# Reading a minibinder interface on TsaE

The surface this binder covers is built around the edge of a β-strand, with acidic side chains toward one end, a phenylalanine on a loop at the other, and a hydrophobic patch alongside. It belongs to TsaE from Brachyspira, a protein of tRNA threonylcarbamoyladenosine biosynthesis.

Target sequence: MKKNIFTKKSNIENIEEIASFLCDTLKNGDLIIMKGNLGFGKTTFVRIFAKLLKSDDIVSSPSFTLINEYDIILKNEETILRHVDLYRLSSEDELNNIGFKDKIKERGITMIEWGDKFESYFDKPYYELEIEMLENEEKSRLYRINLIQ

Starting binder, 66 residues: MKVTLEELREFAKKHKKQDLYLRNEDGILIPIMDRKGELINPDKMSDELIQKAYETLKKIEEENKQ

Folding the sequences together gives this model.
Amino acid sequence: MKKNIFTKKSNIENIEEIASFLCDTLKNGDLIIMKGNLGFGKTTFVRIFAKLLKSDDIVSSPSFTLINEYDIILKNEETILRHVDLYRLSSEDELNNIGFKDKIKERGITMIEWGDKFESYFDKPYYELEIEMLENEEKSRLYRINLIQ
Amino acid sequence: MKVTLEELREFAKKHKKQDLYLRNEDGILIPIMDRKGELINPDKMSDELIQKAYETLKKIEEENKQ
């Protein structure tokens, strides 16, 4: 079951309200699947989000590495933001072969680009962040956060 | 260009907090480097895989400068 719990139109570079909602909602062990077409600002979102959570790490796309990890502070607790890109993966078997379920159960929160390729793979509940480009508005995006349960 | 395993090992240590996975010669996705920048099973890496890993890390480094 999919329930929209937050919707906001905002500039791609000014996501403080969306990020604040996530910070108030998320806890260790939580999973966020990021949806949106190429160029919708998924990695830019992660960069701004990590900075708002006090990370000093350089955020870059994990498209070549698979997993990048950033030190963050969530609700006054030091933890990890796991930034994942599943574009290169072809099947759930590959996720199993690298022990991915164990990895995302470790302490921290996980944000996955292209995770909608494998929606049935992930245990519920989890969150979905949709970033939608708005017609005729180059820098504006519609952000939706959904709870999948 | 031929990068040695030790050159890769030294370069990899600059790329902490990244888990690098690459496909080997059989097309299987395997772990190459852990989040501490340490190579995984380096003695079993072919020359081709060493070059691919170095080129991948170098590309990541160049993208981070942009």

All structures and binding outcomes here are computed, and none is measured.

The binder's first strand, including D19, L20 and Y21, runs beside target T65 and I67, joined by backbone hydrogen bonds. Binder loop residues K17 and R35 meet the acidic side chains, and the binder's second helix rests on target F64. Each round alters the template, meaning the best design so far.

## Round 1: K17R/R35E

The model says K17R/R35E greatly weakens the interface. In the template, binder K17 forms salt bridges with target D57 and D71, and binder R35 with target E69. The variant cannot be placed reliably, but a glutamate facing that acidic surface plausibly turns attraction into repulsion.

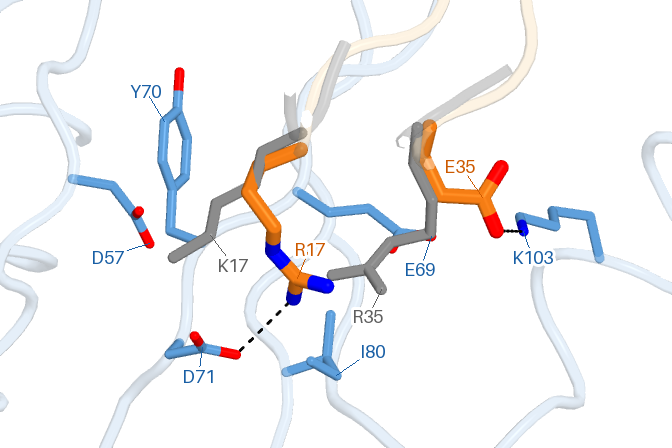
K17R/R35E near target D57, E69 and D71, with old side chains gray, new ones orange and target residues blue. Throughout, dashed lines are the polar contacts of just the one model drawn; a bond that most other predictions lack is treated as absent in the text.

## Round 2: K17T/R35E

K17T/R35E makes predicted binding much weaker. No dependable complex emerges. Threonine is short and neutral, so both binder loop positions now lack the positive charge that pairs with the target's carboxylates.

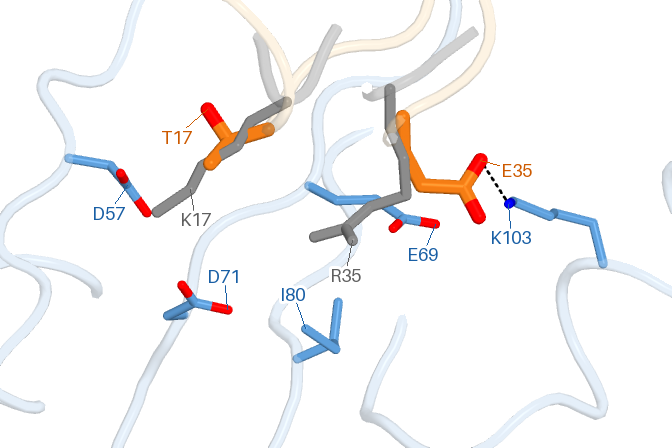
K17T/R35E beside target D57, E69 and D71.

## Round 3: K17R/R35N

Introducing K17R/R35N lowers predicted affinity, and the binder's placement is again uncertain. The loss is smaller than in round 1, which differs only at binder position 35. A neutral amide therefore seems less costly than an acid near target E69, though neither can replace arginine's salt bridge.

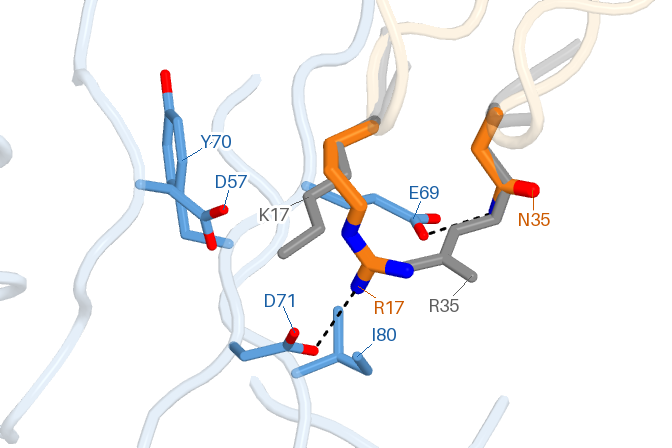
K17R/R35N with target D57, E69 and D71.

## Round 4: D19L/K52E

Here D19L/K52E raises predicted binding sharply. Binder D19, in the first strand, forms a salt bridge with target K103 but sits close to the like charge of target E69. Leucine gives up that bridge, keeps the backbone hydrogen bond and packing with target I67, and also lies against E69, where binder R35 stops packing.

Relief of repulsion and added nonpolar contact are likely explanations. Binder position 52, in the second helix, has no stable target contact either way, but its share cannot be separated. Both changes enter the template.

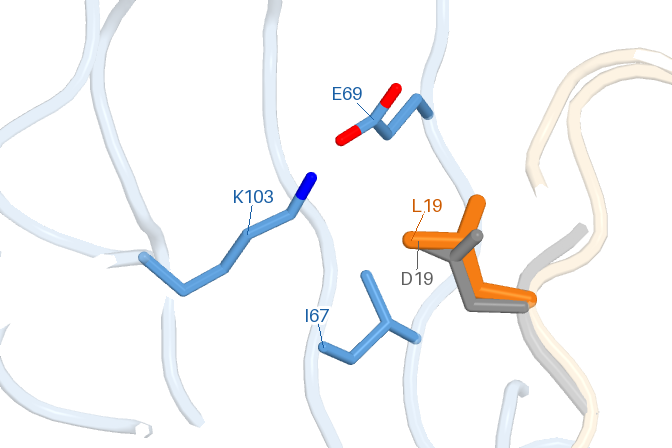
D19L among target I67, E69 and K103.

## Round 5: L19Y/L20D

When L19Y/L20D is modeled, the complex is strongly destabilized. With no trustworthy structure, the cause is conjecture: tyrosine may be too bulky beside target I67 and E69, while aspartate puts a charge where binder L20 touches target T65.

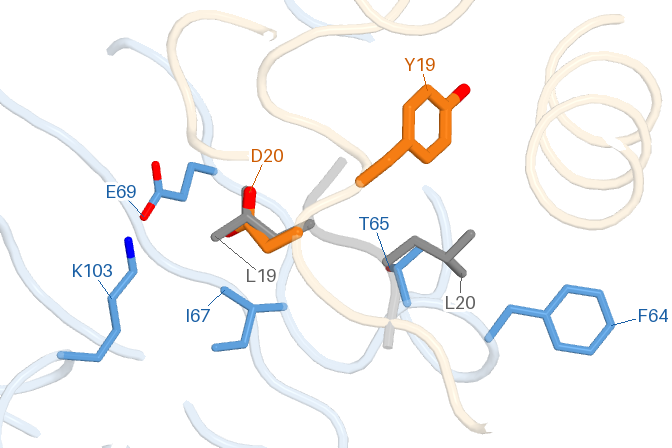
L19Y/L20D near target T65, I67 and E69.

## Round 6: K17R/L20F

According to the model, K17R/L20F weakens the interface considerably. Binder R17 keeps the salt bridge to target D71 and gains packing against target E69, but loses target D57, suggesting that charge alone does not reproduce lysine's fit. Binder F20 still touches target T65, while neighboring binder Y21 loses its packing with target I67 and its hydrogen bond to target R88.

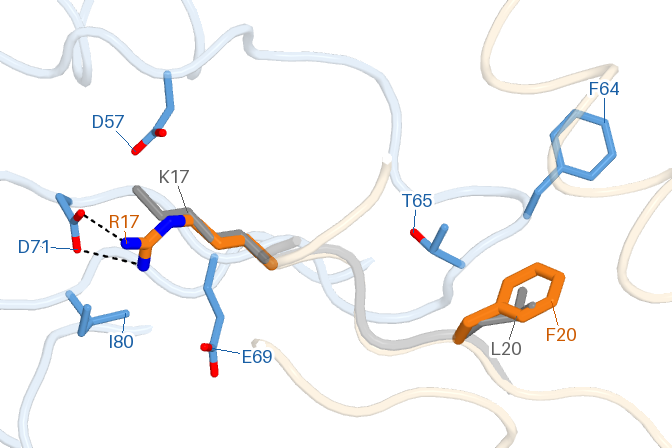
K17R/L20F with target D57, T65, E69 and D71.

## Round 7: K17R/L19T

K17R/L19T makes computed binding far weaker. The arginine again misses target D57. Binder T19 hydrogen-bonds to the backbone of target T65 and I67 but lacks leucine's packing, and binder Y21 loses its backbone bond to T65. Threonine may compete with the normal strand pairing, and new packing by binder R35 and T56 does not make up the difference.

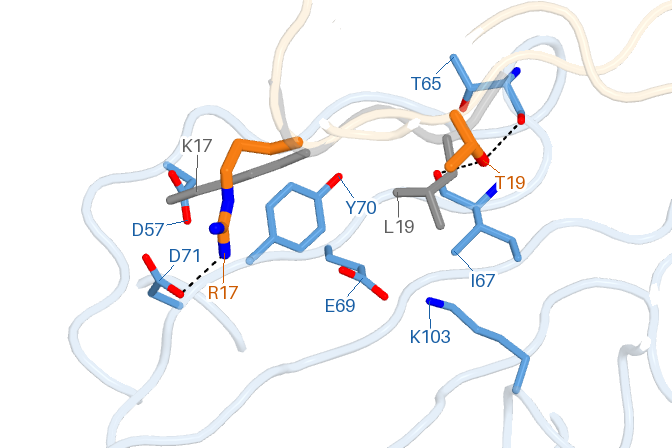
K17R/L19T beside target D57, T65, I67 and D71.

## Round 8: Y21E/L29F

Introducing Y21E/L29F lowers expected affinity steeply. In the template, binder Y21 covers target L66, I67 and I98, while L29, on the binder's second strand, meets target L89 and I98. The variant's contacts are unresolved, but burying glutamate in this hydrophobic patch is probably costly, and phenylalanine may crowd it.

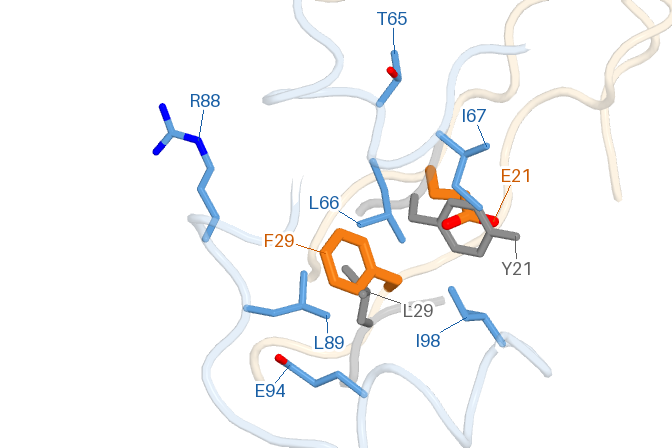
Y21E/L29F near target L66, I67, L89 and I98.

## Round 9: H15F/D43E

Here H15F/D43E raises modeled binding. Neither binder loop position touches the target consistently, before or after. Elsewhere, binder K17 gains packing against target E69, and binder L20 loosens from target T65. These shifts do not clearly explain the gain. Both changes join D19L/K52E in the template.

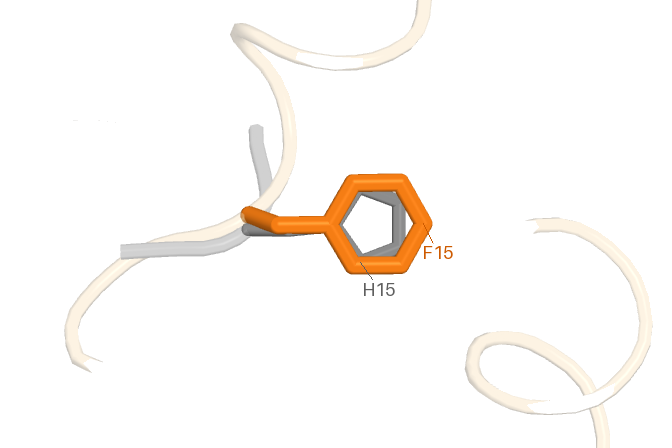
H15F, with no target residue close enough to draw.

## Round 10: L20H/T56W

Modeling L20H/T56W leaves the complex greatly destabilized. Binder L20 only grazes target F64 and T65, and T56 in the binder's second helix only grazes F64. Such light contact need not mean there is room for a ring, though no reliable structure is available to confirm crowding.

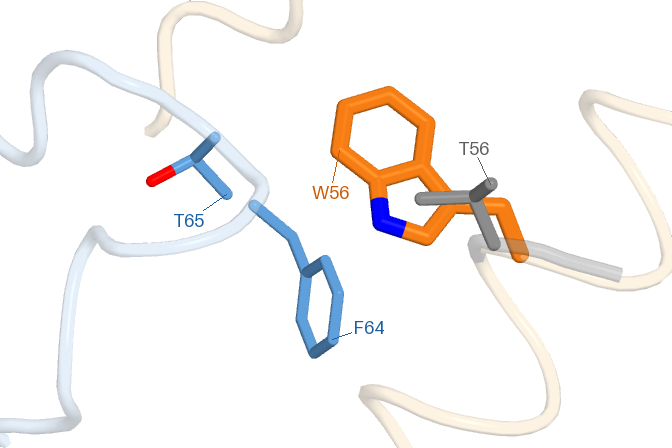
T56W beside target F64 and T65.

## Round 11: L19V/N64M

The model finds that L19V/N64M weakens the interface substantially. The shorter valine retains its contacts with target I67 but no longer reaches target E69. In the binder's second helix, methionine gives up the hydrogen bond from N64 to target S60, and E63 comes off target F64. Any of these losses could outweigh the packing gained by binder Q18, L20 and R35.

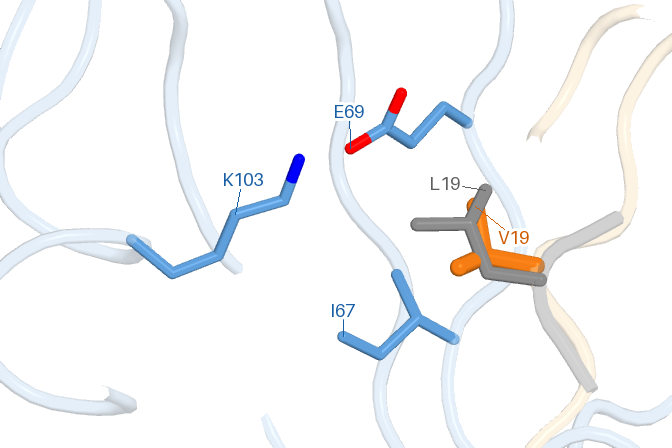
L19V with target I67, E69 and K103.

## Round 12: Y21I/E63I

Y21I/E63I makes predicted binding much weaker. Binder I21 keeps the backbone bond to target T65 and still meets target L66 and I98, but loses target I67 and the hydrogen bond to target R88. Binder I63 rests on target F64 just as glutamate does. The contacts hint that a smaller hydrophobic group cannot replace tyrosine, though neither change is tested alone.

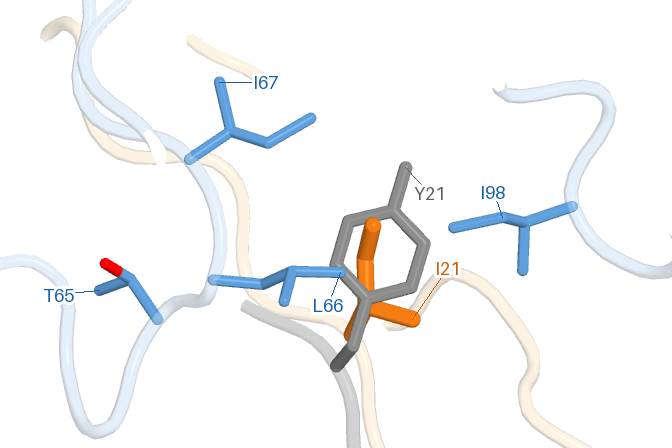
Y21I among target T65, L66, I67 and I98.

## Round 13: L19T/I40K

Introducing L19T/I40K greatly lowers computed affinity. Binder loop position 40 makes no lasting target contact with either side chain. As in round 7, threonine bonds to the target backbone, leucine's packing disappears, and binder Y21 loses its backbone bond to target T65. The repeat supports disturbed strand pairing as a cause, despite new contacts from binder Q18 to target T65 and N68.

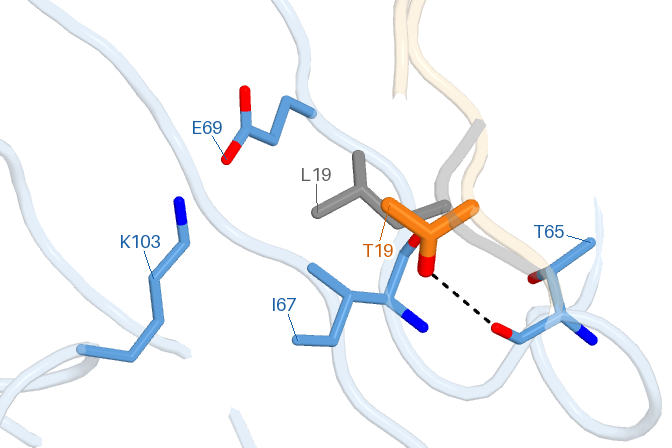
L19T near target T65, I67 and E69.

## Round 14: L20R/L29H

Here L20R/L29H lowers predicted binding severely, leaving no well-defined complex. Both binder strands trade a leucine for a polar side chain. Histidine probably suits target L89 and I98 poorly, and arginine may disturb the first strand near target T65.

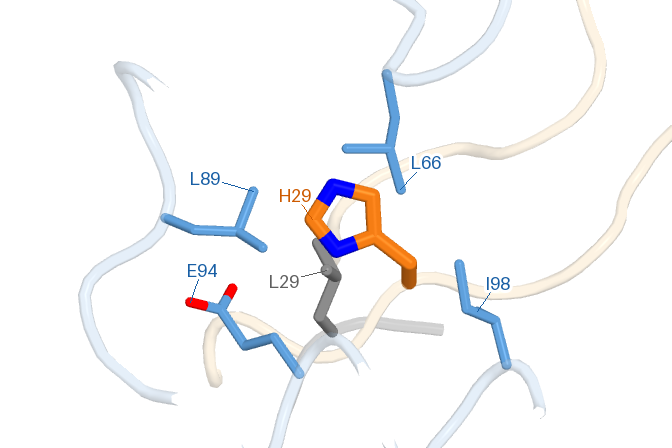
L29H beside target L66, L89, E94 and I98.

## Round 15: K17Y/L20H

When K17Y/L20H is modeled, the complex is much less stable. Its geometry is uncertain, but tyrosine cannot supply lysine's salt bridges to target D57 and D71. L20H also appears in round 10, so it may share the blame.

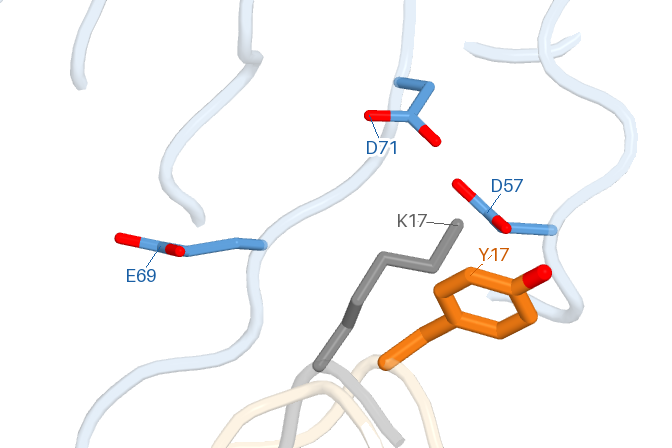
K17Y with target D57, E69 and D71.

## Round 16: K17G/L19S

The model says K17G/L19S greatly weakens the interface. Both binder positions keep their backbone hydrogen bonds, but glycine loses the salt bridges to target D57 and D71, and neither new residue packs against target E69. Even with added contacts from binder Q18 and R35, backbone pairing seems insufficient without suitable side chains.

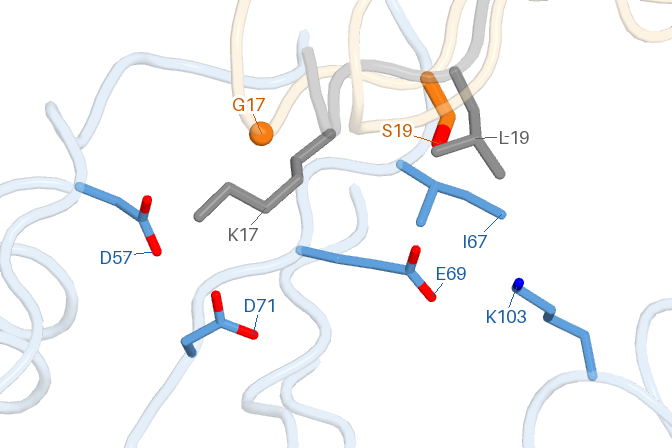
K17G/L19S near target D57, I67, E69 and D71.

## The resulting design: H15F/D19L/D43E/K52E

The best design is the template from round 9, which includes the changes from round 4. Its predicted binding is far better than that of the starting design, and its interface is modeled with confidence.

Final sequence: MKVTLEELREFAKKFKKQLLYLRNEDGILIPIMDRKGELINPEKMSDELIQEAYETLKKIEEENKQ

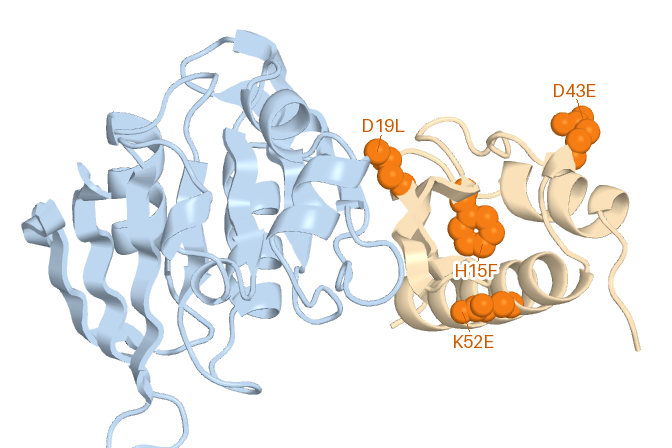
The whole final complex, with the target pale blue, the binder pale orange and the H15F/D19L/D43E/K52E side chains as orange spheres.

## What this target wants

The predictions favor a binder whose backbone pairs with target E69, I67 and T65 through positions 17, 19 and 21. They prefer lysine at 17 to bridge target D57 and D71, leucine at 19 to span target I67 and E69, and tyrosine at 21 to cover target L66, I67 and I98.

Around this core, the favored design keeps hydrophobic L29 against target L89 and I98, and positive R23 and R35 opposite target E94 and E69, respectively. Binder K59, I60 and E63 rest on target F64, while binder N64 hydrogen-bonds to target S60.

The predictions argue against acids at binder positions 19, 20, 21 and 35, shorter or aromatic replacements for L19, and charged or ring-bearing replacements for L20. Even the conservative K17R appears only in designs with weaker predicted binding. Because the changes come in pairs, these single-position preferences remain inferences.